# Substitutions in a minibinder against NADH-quinone oxidoreductase subunit C

The target was NADH-quinone oxidoreductase subunit C from Apibacter.

Target sequence: MDNEYVSQLLKNKFEGEILRIYEPDGILTIEFKKEILLSLVKFIKQHEIKIDFLTDICGIHYPYHTQAELGVIYHLHSFSNNFRIRLKTFFSDNNPEIDSLTSIYKSANWQERETFDFYGIRFKGHPNLVRILNDETMKYHPLLKQYHLEDTTRTDKDDAMFGR

Starting minibinder: GGNNIVEIVKVIVDGDETFYFIRIEDERGRESYMRIRVVKDSDPLYYRIWVKLMDPEAIVTYPYRVRRSSLDEFLEWALKYYGN

All structures and binding effects described here were computed by a prediction model, and none was measured in a laboratory.

## Y33V

Binder Tyr33, on the third strand, packed against target Phe118 and Leu133. With valine in its place, predicted binding was reduced, and the starting design remained the incumbent. The model found no reliable binding arrangement, possibly because valine was too short to cover this hydrophobic patch.

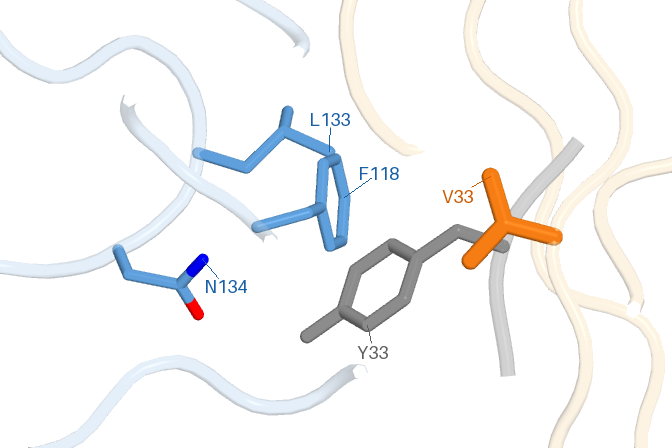
Y33V near target Phe118, Leu133 and Asn134, with the old side chain gray, the new one orange and target residues blue. Here and below, any dashes link polar atoms that lie close in one sampled model; a bond that most other predictions lack is treated as absent in the text.

## D55S and V60Y

Binder Asp55, on the fourth strand, lay against target Leu143, and Val60, on the fifth, against target Asp56. The doubly substituted design came out ahead in the prediction and became the incumbent.

Ser55 made no persistent contact, while Tyr60 packed against target Arg154. The binder shifted, and its Thr61 gained a hydrogen bond to target Asp56. Removing a charge beside leucine or adding an aromatic ring could have helped, but the effects were not separated.

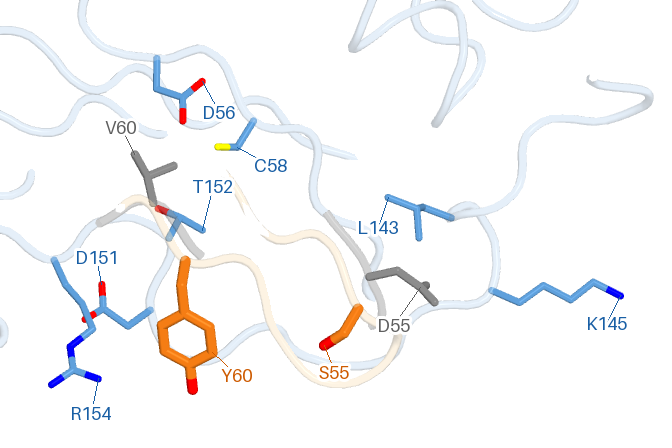
D55S and V60Y with target Asp56, Leu143 and Arg154.

## K52F

Binder Lys52, on the fourth strand, formed salt bridges with target Asp56 and Glu114 and a hydrogen bond to the Ile57 backbone. Phenylalanine sharply reduced predicted binding and was rejected. No dependable placement of the binder emerged, probably because an uncharged ring could neither balance the acidic pair nor donate the hydrogen bond.

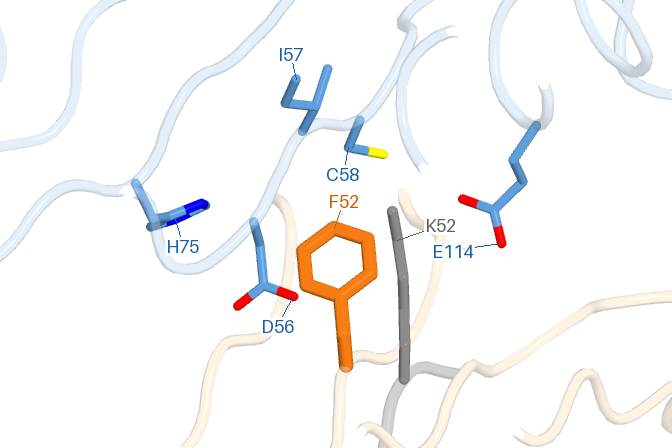
K52F with target Asp56, Ile57 and Glu114.

## M54P

Binder Met54, also on the fourth strand, only grazed target Glu114, Phe118 and Leu143. The proline design fell far behind in the prediction and was dropped.

Pro54 had no lasting target contact, and the displaced binder lost the hydrogen bond from Thr61 to target Asp56. Proline lacks a backbone amide hydrogen and fits poorly within strands, so distortion of the sheet was a likely cause.

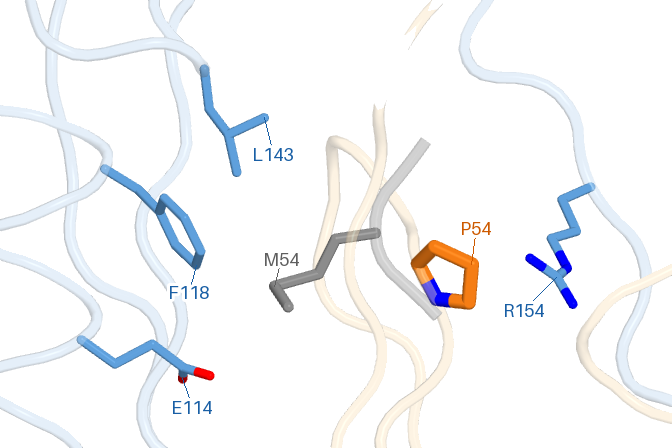
M54P with target Glu114, Phe118 and Leu143.

## K52R, S70M and E73D

Binder Lys52 engaged target Asp56, Glu114 and the Ile57 backbone. In a binder loop, Ser70 brushed target Phe162, while helical Glu73 packed against target Met161 and Phe162. Together, the substitutions reduced predicted binding, and the incumbent stood.

Arg52 kept the salt bridges but not the backbone hydrogen bond, and neither Met70 nor Asp73 held a target contact. Lysine may have fitted the acidic site better, although the other substitutions could also explain the decline.

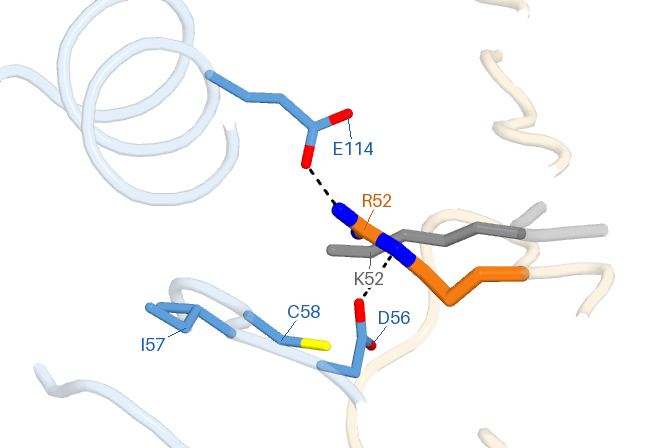
K52R with target Asp56, Ile57, Cys58 and Glu114.

## F19W

Binder Phe19, on the second strand, rested against target Trp110. Predicted binding improved with tryptophan, and this design became the incumbent.

Trp19 reached target Ser107 and Gln111 as well as Trp110. Its larger ring probably covered more of this helix, outweighing the contacts with target Cys58, Asp159 and Phe162 that disappeared as the binder shifted.

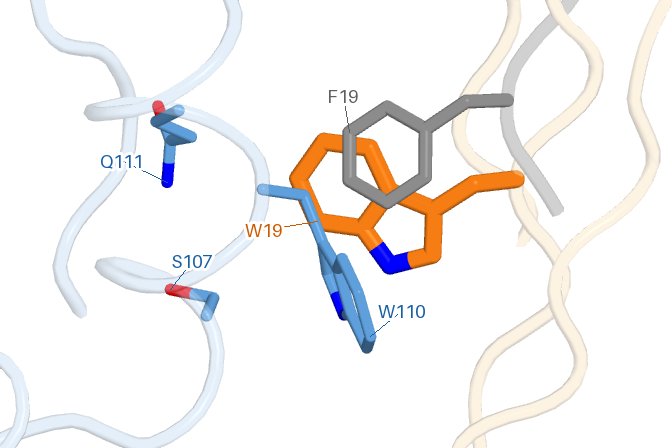
F19W with target Ser107, Trp110 and Gln111.

## R37K, A58V and Y60R

Binder Arg37, on the third strand, packed against target Phe53 and hydrogen-bonded to the backbone of Leu54 and Thr55. On the binder's fifth strand, Ala58 skimmed target Arg154, and Tyr60 now lay against target Lys157 and Asp158. This design came out far behind in the prediction and was discarded.

Lys37 retained only the Thr55 bond, while Val58 and Arg60 had no stable contacts. Arginine's broad guanidinium group may have been needed at position 37 to span neighboring backbone carbonyls, but R37K was not tested alone.

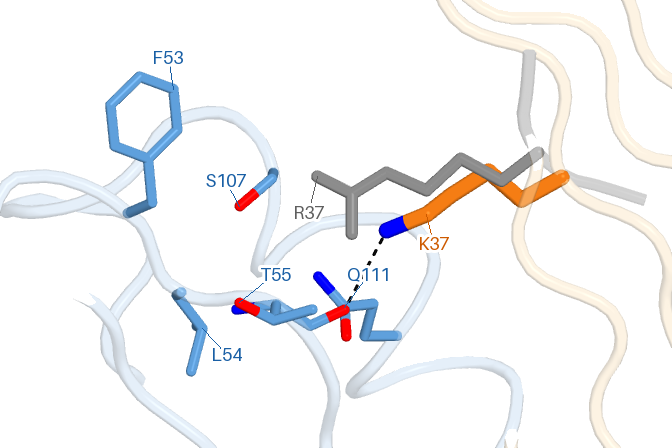
R37K with target Phe53, Leu54 and Thr55.

## M54L

In the incumbent, binder Met54 packed against target Glu114, Phe118 and Leu133. Leucine left predicted binding essentially unchanged, so methionine stayed. Leu54 still touched Glu114 and Phe118, suggesting that another hydrophobic residue could serve if, unlike proline, it suited the strand.

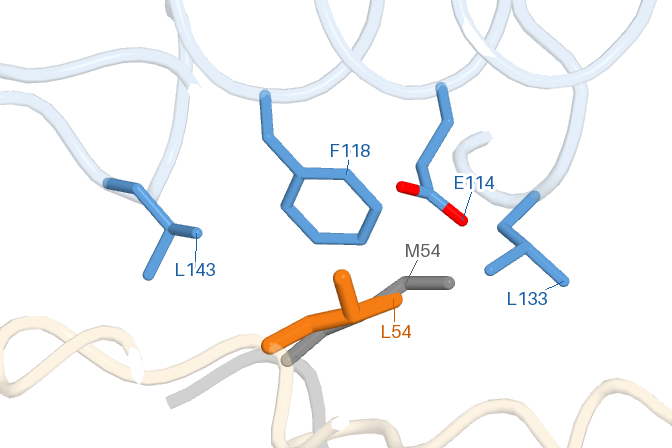
M54L with target Glu114, Phe118 and Leu133.

## E57K

Binder Glu57, in a loop, made only glancing contact with target Arg154. The lysine design came out ahead in the prediction and replaced the incumbent.

Lys57 merely brushed target Lys145, so direct contacts did not explain the gain. A more favorable charge balance with acidic target residues such as Glu150 was one possibility.

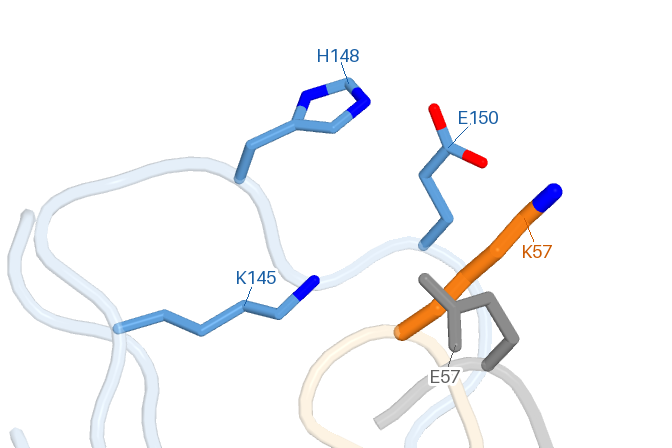
E57K with target Lys145, His148 and Glu150.

## W19F

Binder Trp19 covered target Ser107, Trp110 and Gln111. Restoring phenylalanine reduced predicted binding, and tryptophan was retained. Phe19 touched Trp110 and Gln111 but missed Ser107, supporting the inference that the larger ring suited this helix better.

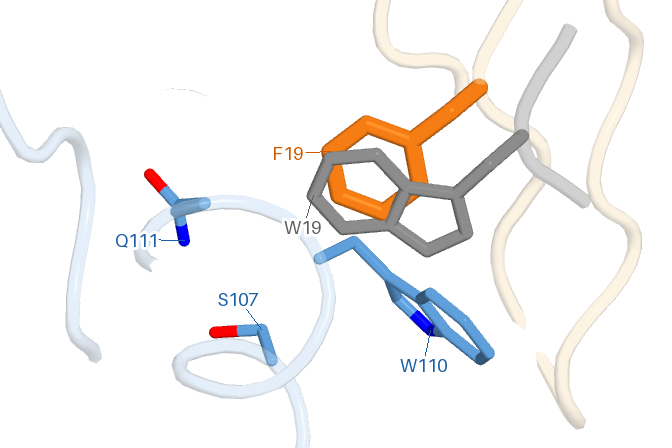
W19F with target Ser107, Trp110 and Gln111.

## R30H

Binder Arg30, on the third strand, had no consistent target contact. With histidine, predicted binding was about the same, and the incumbent was kept. His30 only grazed target Asp158, as might be expected of a peripheral position.

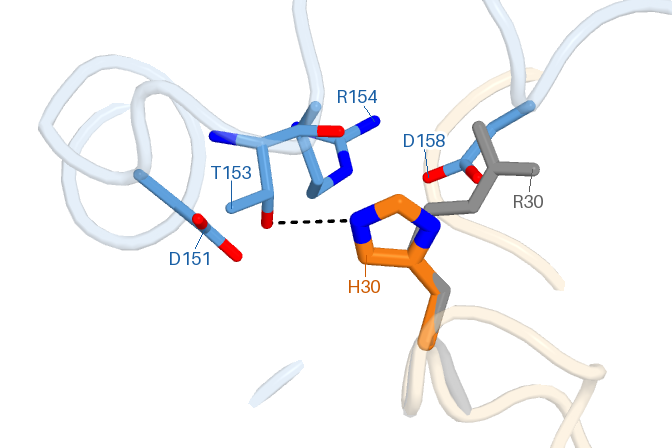
R30H near target Arg154 and Asp158, with the old binder superimposed on the new pose.

## Y60R

Binder Tyr60 packed against target Arg154. The arginine design finished roughly level in the prediction and was not adopted.

The binder shifted, bringing its Arg60 and Leu53 against target Phe162. Position 60 thus appeared tolerant, which pointed to R37K or A58V as the likelier source of the earlier large loss.

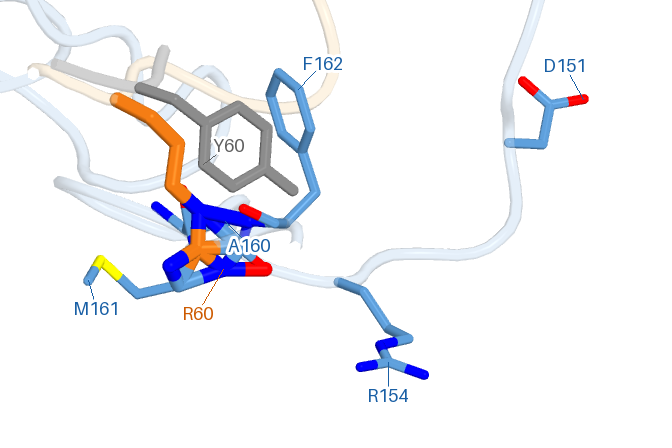
Y60R with target Arg154 and Phe162.

## I5K and K10N

On the binder's first strand, Ile5 had no regular target contact, while Lys10 packed against target Ile132 and sat near the like charge of target Arg113. Predicted binding was effectively unchanged by the pair, and neither was carried forward.

Lys5 stayed clear of the target, and Asn10 hydrogen-bonded to the Ile132 backbone. That bond and the relief of repulsion may have been offset by lost packing or by I5K.

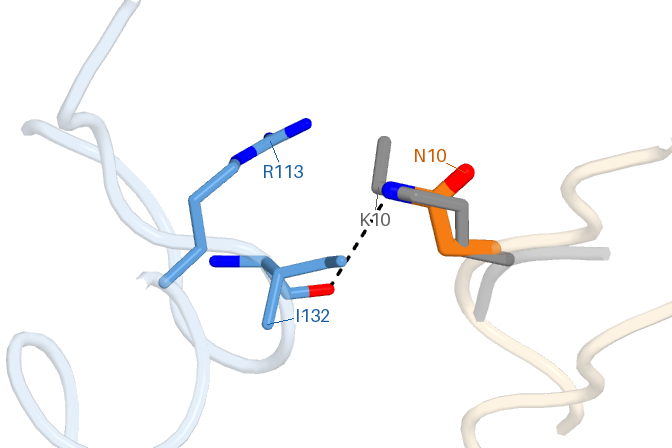
K10N with target Arg113 and Ile132.

## Y33R and R35F

Binder Tyr33 packed against target Phe118, Leu133 and Pro142, and Arg35, on the same strand, formed salt bridges with target Asp56 and Glu114. Predicted binding dropped steeply, leaving the incumbent in place.

Arg33 still touched Phe118 and Leu133 and hydrogen-bonded to target Asn134. Phe35 packed against Glu114 and Leu133, but the salt bridges were gone. Leaving the acidic pair less compensated was plausibly costly, although a charge on the hydrophobic patch may also have contributed.

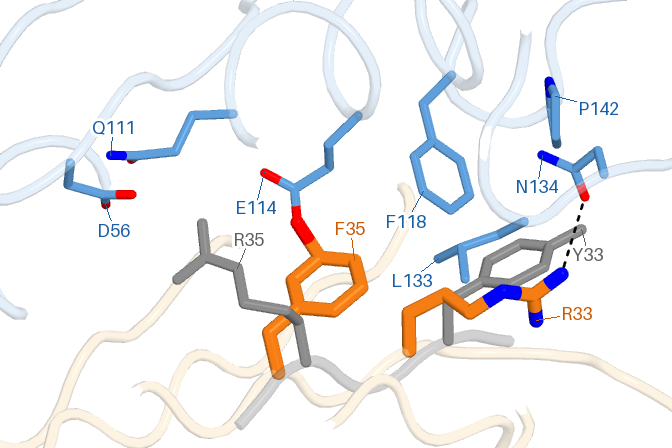
Y33R and R35F with target Asp56, Glu114, Phe118, Leu133 and Asn134.

## K10N, R30H and E31I

Binder Lys10 lay against target Ile132 and close to Arg113. On the binder's third strand, Arg30 had no firm contact, and Glu31 lightly touched target Asn134. The combination improved predicted binding and became the incumbent.

Asn10 again bonded to the Ile132 backbone, while His30 and Ile31 made no sustained contact. Isoleucine might have stabilized the strand, but E31I was never isolated, and the earlier designs containing K10N or R30H had shown no gain. The source of the improvement remained uncertain.

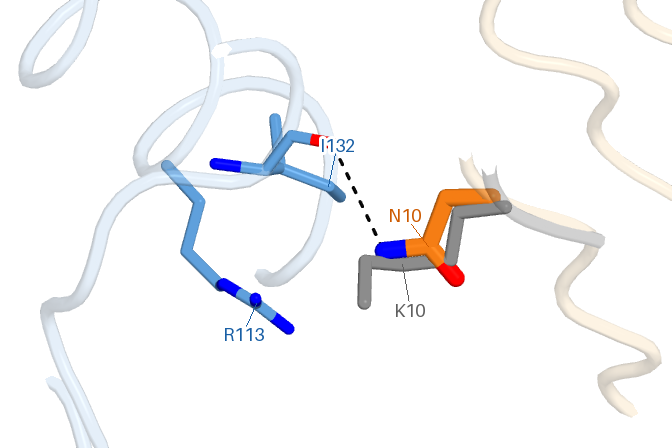
K10N with target Arg113 and Ile132.

## Final design and target preferences

The best design carried K10N, F19W, R30H, E31I, D55S, E57K and V60Y. It came out far ahead of the start in the prediction, with a confidently modelled interface.

Final sequence: GGNNIVEIVNVIVDGDETWYFIRIEDERGHISYMRIRVVKDSDPLYYRIWVKLMSPKAIYTYPYRVRRSSLDEFLEWALKYYGN

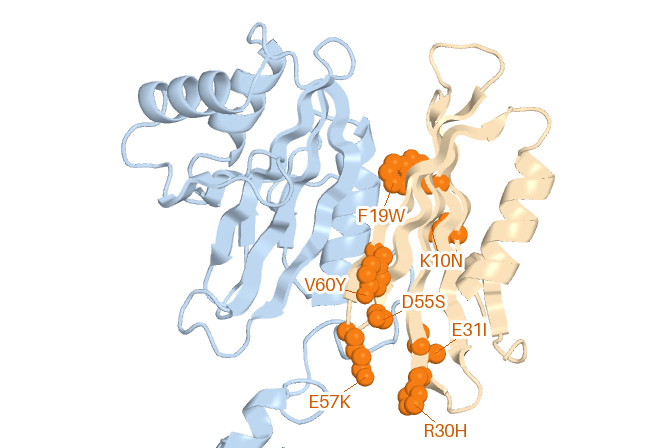
The final complex, with the target pale blue, the binder pale orange and side chains that differ from the start as orange spheres.

The predictions favored a binder sheet presenting positive charges, Arg35 and Lys52, to target Asp56 and Glu114, with Lys52 and Arg37 also donating hydrogen bonds to the target backbone. Around this polar center, they favored large aromatics: Trp19 on the target's Trp110 helix and Tyr33 over target Phe118 and Leu133. Position 54 accepted methionine or leucine, while positions 30 and 60 tolerated the alternatives tested alone.

Other modelled contacts were never varied. Binder Trp50 packed against target Phe53 and Phe79, Phe21 against target Ile132 and Leu133, and Asp14 paired with target Lys106.

The predictions argued against smaller side chains at binder positions 19 and 33, proline at 54 and phenylalanine at 52. Less certainly, because these substitutions came in combinations, they also disfavored phenylalanine at 35 and exchanging lysine and arginine at 37 or 52.